Interface edits in a minibinder against a YCII-related protein

The starting design is a 90-residue minibinder that lays its second and fourth helices and its C-terminal tail against a YCII-related domain-containing protein from Alphaproteobacteria. All structures and binding effects described here are computed, and none has been measured.

Target sequence: MAMKTFLALYMGSDTPMDPSSLSDETKTKGMAAWGQWMADHAAAVVDGGGPLGKTKKTGADGVSDIRNRVAGYVIVRAESHEAAAAMFENHPHFAIFPGDSVEIMERLPVPGQG

Starting binder sequence: SLEELEEEIEELLEELERLLEEGGSKSEIIDLLVKMLKVLLKIAKRDRDVAKEYMIQIVEIFRKRGKPTQYSQILFFMPIFIFGDDEDSQ

Folding the sequences together gives this model.
């Protein structure tokens, strides 16, 4: 069965996260859980991704600084959109750290590349 | 002391290189990275620049072996949690 590729965006909450507000215990537990998540899904991870910095928007009226809630990303493959979304159930991003959610979207295939 | 912490992290770096060279289990590598995080948190409370230099060394160990997909998120998020607010972070 052909696998599909998905972009998963780690969405932050309305309030920017302040890492200094997290206890050392929360930091270490969360990092261990995140590492375990990556290990459990290693075969499915196409690009391990990472945290994302500040946002510039280039539009018709030029370049401006904006804020969106995208804090990081990962790219995975899965058999279906439902299967890709299931990979992130109880993810440490929102289960341990104060992240909001993970948003998962298929990277649509380019015709003729397979 | 900082000297004792530096000796500890240096030993962990050597162990990390050995495990990656020998194909250590995913569980072993994750456990080692968590140990390194704990030491780096202590180092950063004493000297942030020293902790940053060791964090760079960890990242470079993985970078030399190609794209470290199964560990990349823990490696990218460690500096955020160790050093706090960074002008490049969200």
């Amino acid at each position: 069965m052909a696998m599909k590729t998905f972009l998963a965006l780690y969405m932050g909450s309305d309030t920017p996260m302040d890492p200094s507000s997290l206890s050392d215990e929360t930091k270490t537990k969360g990092m261990a859980a995140w590492g375990q998540w990556m290990a459990d899904h290693a075969a499915a991870v196409v690009d391990g991704g990472g945290p994302l910095g500040k946002t510039k928007k280039t539009g018709a009226d030029g370049v401006s600084d904006i804020r969106n809630r995208v804090a990081g990303y990962v790219i995975v493959r899965a058999e279906s959109h439902e299967a890709a979304a299931a990979m992130f159930e109880n993810h440490p991003h929102f289960a341990i750290f104060p992240g909001d959610s993970v948003e998962i979207m298929e990277r649509l295939p380019v015709p003729g590349q397979g | 002391s900082l000297e004792e912490l530096e000796e500890e992290i240096e030993e962990l770096l050597e162990e990390l290189e050995r495990l990656l060279e020998e194909g250590g289990s995913k569980s072993e590598i994750i456990d080692l990275l968590v140990k390194m995080l704990k030491v780096l948190l202590k180092i950063a409370k004493r000297d942030r620049d020293v902790a940053k230099e060791y964090m760079i060394q960890i990242v470079e160990i993985f970078r030399k072996r190609g794209k470290p997909t199964q560990y990349s998120q823990i490696l990218f998020f460690m500096p955020i949690f160790i050093f706090g607010d960074d002008e490049d972070s969200q």

Binder helix 2 follows a target helix from D24 to A39, presenting I30, V34, L37 and L41, while binder K45 forms a salt bridge with target D24. On binder helix 4, Q73 hydrogen-bonds to target Y10 and W34, and nonpolar side chains cover target M31 and P51. The tail reaches target G53 and K54. Each trial modifies, and is compared with, the current lead, initially this design.

Trial 1 changes Q to I at position 73, and predicted affinity falls. The variant cannot be placed reliably on the target. Isoleucine cannot reproduce glutamine's hydrogen bonds to target Y10, W34 and the backbone of target G48 and Y73, a likely cause.

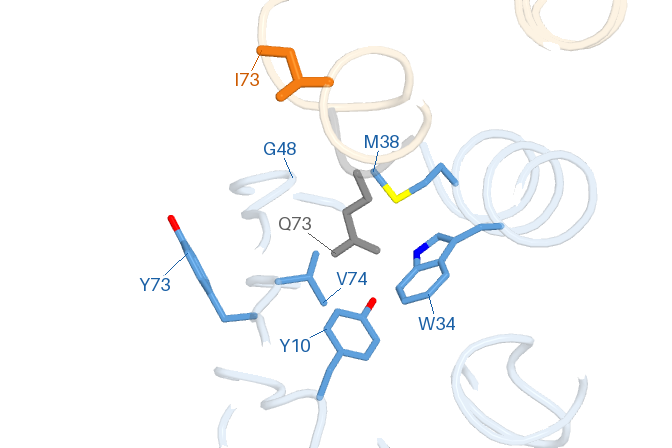
Q to I at position 73, with the old side chain gray, the new one orange, and target residues including Y10, W34 and G48 blue. The close-ups each come from a single predicted structure, whose polar contacts are dashed; the description keeps to bonds found in a majority of the models.

Trial 2 changes S to L at position 89, in the tail. The predicted effect is positive, and the variant becomes the current lead. Serine only grazes target L52 and G53, and leucine holds no consistent contact, so the contacts leave the gain unexplained.

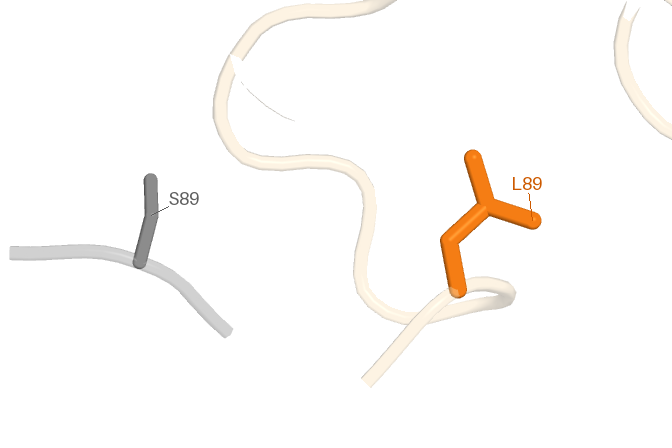
S to L at position 89, with no target residue near enough to draw.

In trial 3, L to Q at position 41 makes predicted affinity fall sharply. Leucine rests against target D24, whereas the variant has no dependable placement. This part of helix 2 may need nonpolar bulk despite its charged neighbour.

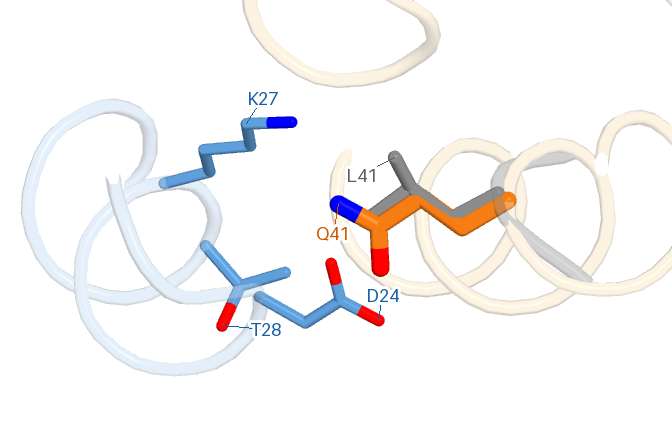
L to Q at position 41, beside target D24, K27 and T28.

Trial 4 repeats Q to I at position 73, now with L89 present, and the predicted effect is negative. Isoleucine lies against target M31 and W34, but the hydrogen bonds to target W34 and the G48 backbone disappear. Nonpolar contact apparently does not compensate.

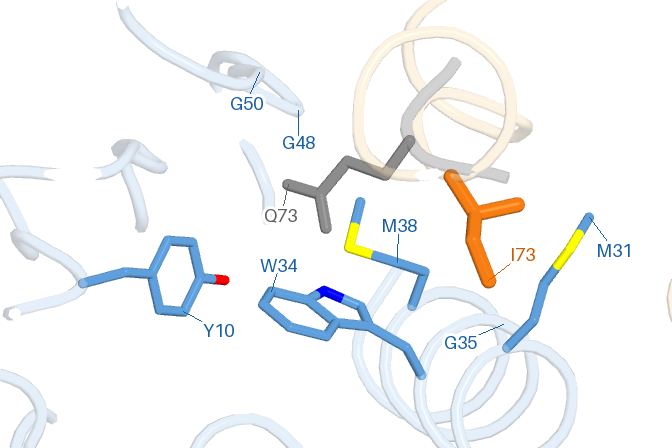
Q to I at position 73, among target M31, W34 and G48.

Trial 5 pairs L to N at position 41 with I to E at position 74. Predicted affinity falls steeply, and no reliable complex emerges. Binder I74 touches target M31 and G35, where burying a charge could be costly, but either edit may be responsible.

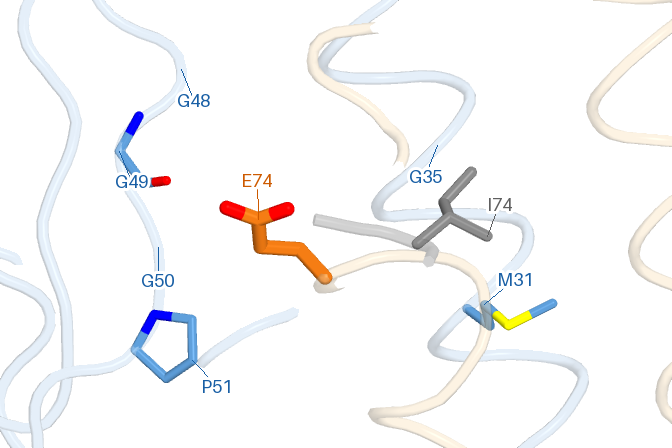
I to E at position 74, near target M31 and G35.

Trial 6 combines I to T at position 30 and L to K at position 37, with a strongly negative predicted effect. The original residues meet the target helix, I30 at target G35 and L37 at target T28 and M31; the variant's placement is uncertain. Added polarity probably disrupts this nonpolar face, though the edits are not separated.

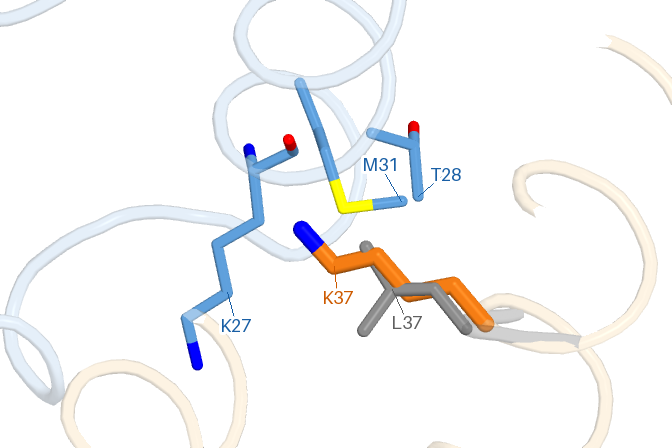
L to K at position 37, facing target K27, T28 and M31.

Trial 7 changes Q to L at position 73 and F to A at position 81. Predicted affinity falls greatly, leaving no trustworthy arrangement. The pair removes both glutamine's hydrogen bonds and a ring that lies against target K27 and F97, and each loss could contribute.

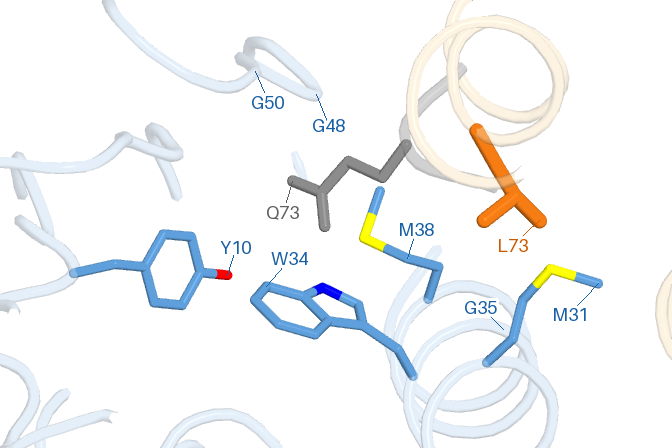
Q to L at position 73, near target Y10, W34 and G48.

With I to L at position 74 in trial 8, predicted affinity rises, and the edit is kept. Both isomers contact target M31 and G35, and binder V34 now also reaches target T28. Leucine's different branching may fit the same patch more comfortably.

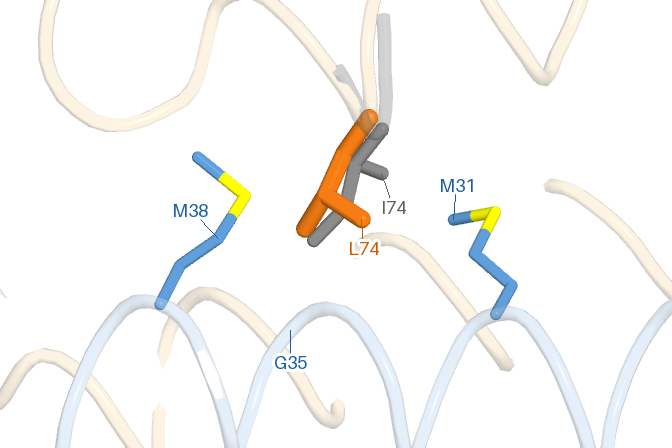
I to L at position 74, against target M31, G35 and M38.

Trial 9 changes L to A at position 41, and the predicted effect is strongly negative. Leucine here contacts target D24 and K27; the alanine variant cannot be positioned with confidence. A methyl group is probably too short to reach their side-chain carbons.

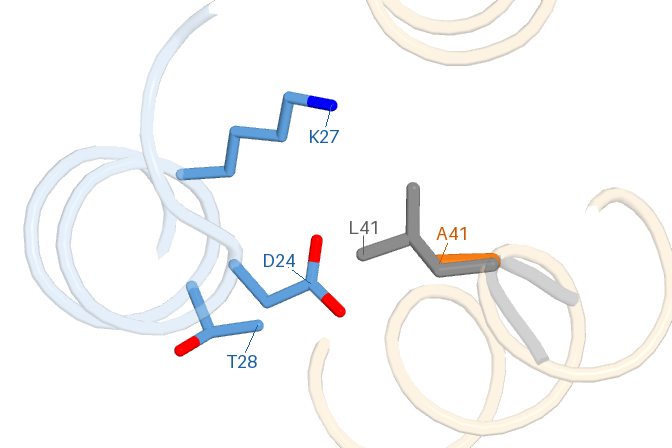
L to A at position 41, beside target D24, K27 and T28.

Trial 10 brings I to V at position 30 and Q to N at position 90. Predicted affinity rises, and both edits enter the current lead. Valine preserves the contact with target G35. Where glutamine had no stable partner, N90 sits against target G53, makes a main-chain hydrogen bond with target L52, and hydrogen-bonds to target T55, N68 and the backbone of N68 and V70. This network plausibly anchors the tail, but the binder also shifts, and neither edit is tested alone.

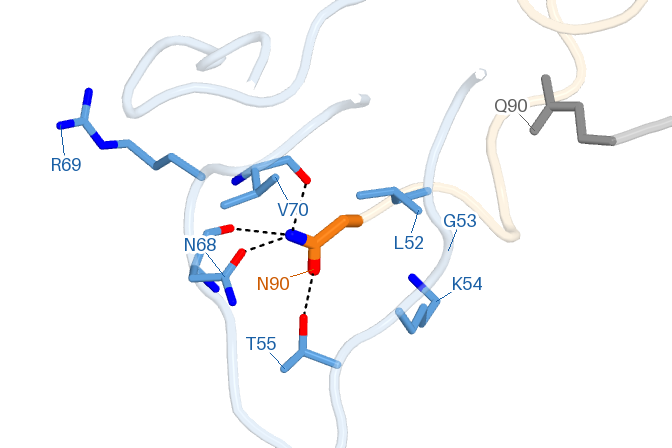
Q to N at position 90, among target L52, T55, N68 and V70.

For trial 11, K to N at position 38 and N to S at position 90, the predicted effect is negative. Position 38 nearly loses touch with target T28, serine maintains none of the N90 network, and the binder moves. This fits an anchoring role for N90 without isolating it.

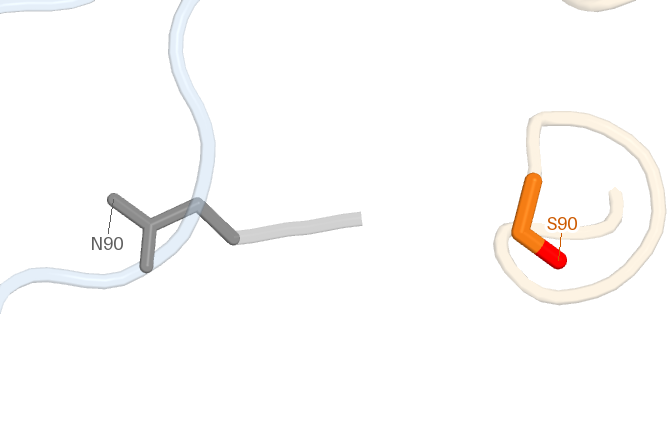
N to S at position 90, with no target residue within drawing range.

Trial 12 changes K to E at position 38 and I to V at position 80. Predicted affinity is essentially unchanged, so the current lead stays. Glutamate still touches target T28, and valine meets target P19 in place of P51. Both sites seem tolerant, unless opposing effects cancel.

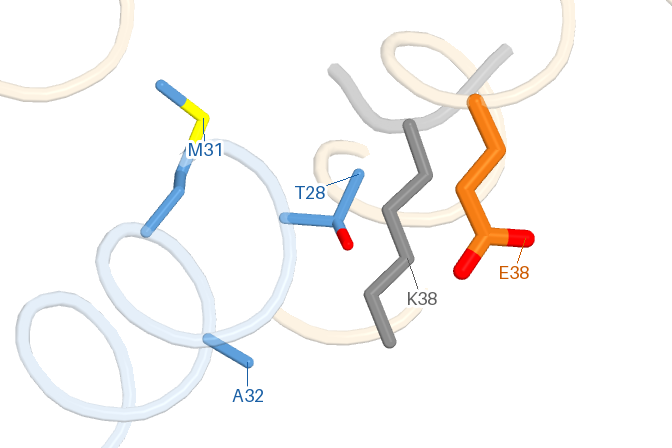
K to E at position 38, near target T28, M31 and A32.

In trial 13, L to N at position 41 accompanies L to Y at position 89, and predicted affinity falls. Asparagine replaces leucine's packing against target K27 with hydrogen bonds to target D24 and K27, while tyrosine settles on target P51. Those bonds may not repay the lost nonpolar contact, although tyrosine could share the cost.

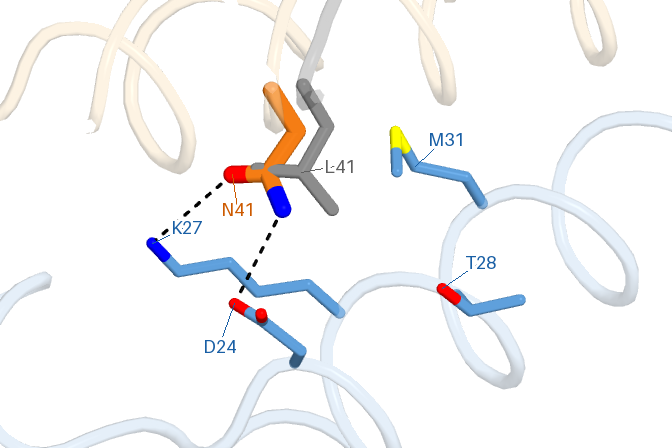
L to N at position 41, beside target D24 and K27.

Trial 14 changes Q to K at position 73. The predicted effect is large and negative, with no well-defined complex. Glutamine hydrogen-bonds to target Y10, W34 and the G48 backbone, close to target M38 and V74. Lysine cannot accept hydrogen bonds, and its charge probably suits this enclosed site poorly.

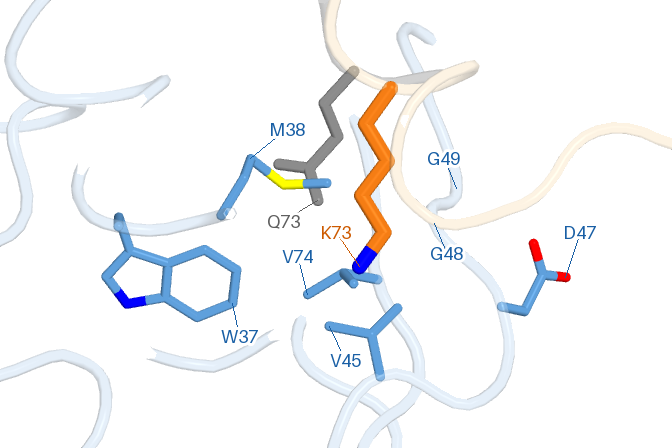
Q to K at position 73, near target M38, G48 and V74.

After F to W at position 76 in trial 15, predicted affinity falls. The larger ring keeps target P51 and adds G50, but binder S72 loses its hydrogen bond to the target G49 backbone, among other changes. The extra bulk may disturb neighbouring contacts.

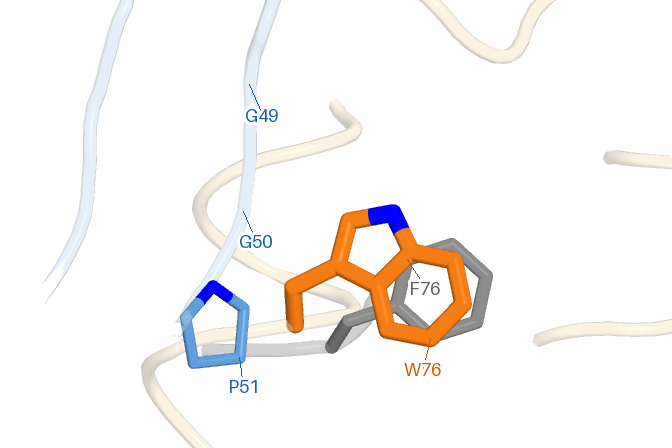
F to W at position 76, over target G49, G50 and P51.

Trial 16 changes K to Q at position 45 and E to K at position 87. Predicted affinity holds about level, and neither edit is retained. Position 45 loses its salt bridge to target D24 and position 87 its backbone hydrogen bond to target K54, suggesting that both are dispensable.

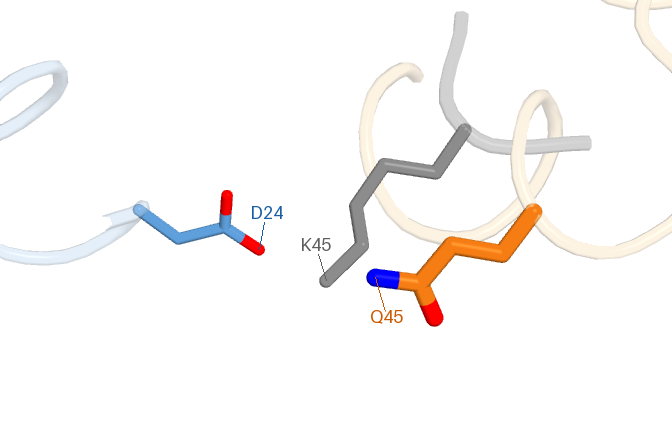
K to Q at position 45, beside target D24.

Trial 17 combines K to Q at position 38 with F to M at position 77. The predicted effect is positive, and both are kept. Glutamine still contacts target T28. Methionine retains target W34 and gains M31, giving up the ring's contacts with target Y10, G50, P51 and G72. Binder V34 and L74 also gain target M31. A flexible side chain may let the helices settle around that residue, but the credit cannot be divided between the edits.

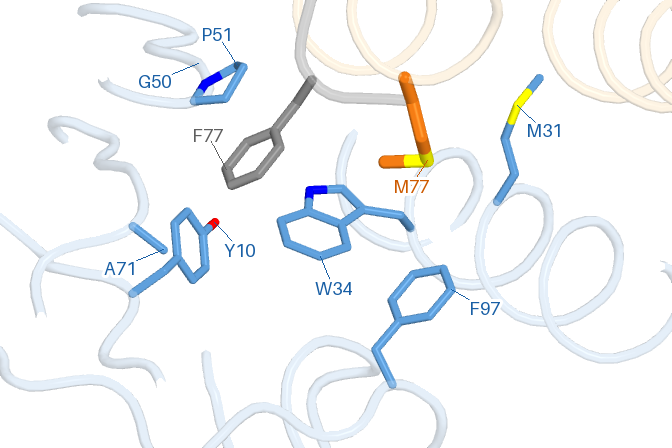
F to M at position 77, among target Y10, M31, W34 and P51.

The trial 17 design is the best overall, with predicted affinity far above the start. It carries V30, Q38, L74, M77, L89 and N90.

Final binder sequence: SLEELEEEIEELLEELERLLEEGGSKSEIVDLLVKMLQVLLKIAKRDRDVAKEYMIQIVEIFRKRGKPTQYSQLLFMMPIFIFGDDEDLN

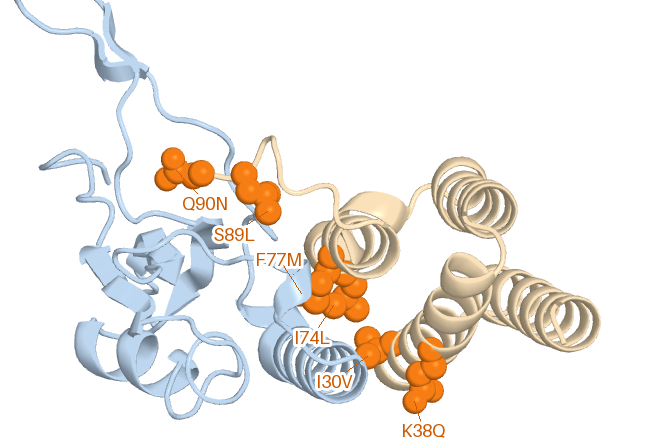
The final complex, with the target pale blue, the binder pale orange, and side chains that differ from the start as orange spheres.

The predictions favor a nonpolar binder face around target M31, W34 and G35, with leucine at 74 and, on evidence from paired edits, valine at 30, leucine at 37, methionine at 77 and phenylalanine nearby at 81. They also favor leucine at 41, beside target D24 and K27, and leucine over serine at 89. Neutral amides supply the polar anchors: glutamine at 73 for target W34 and the G48 backbone, and probably asparagine at 90 for the target loops around T55 and N68. Binder positions 38, 45, 80 and 87 appear more permissive. The predictions argue against isoleucine or lysine at 73, small or polar residues at 41, tryptophan at 76 and, less certainly, charges at 37 or 74.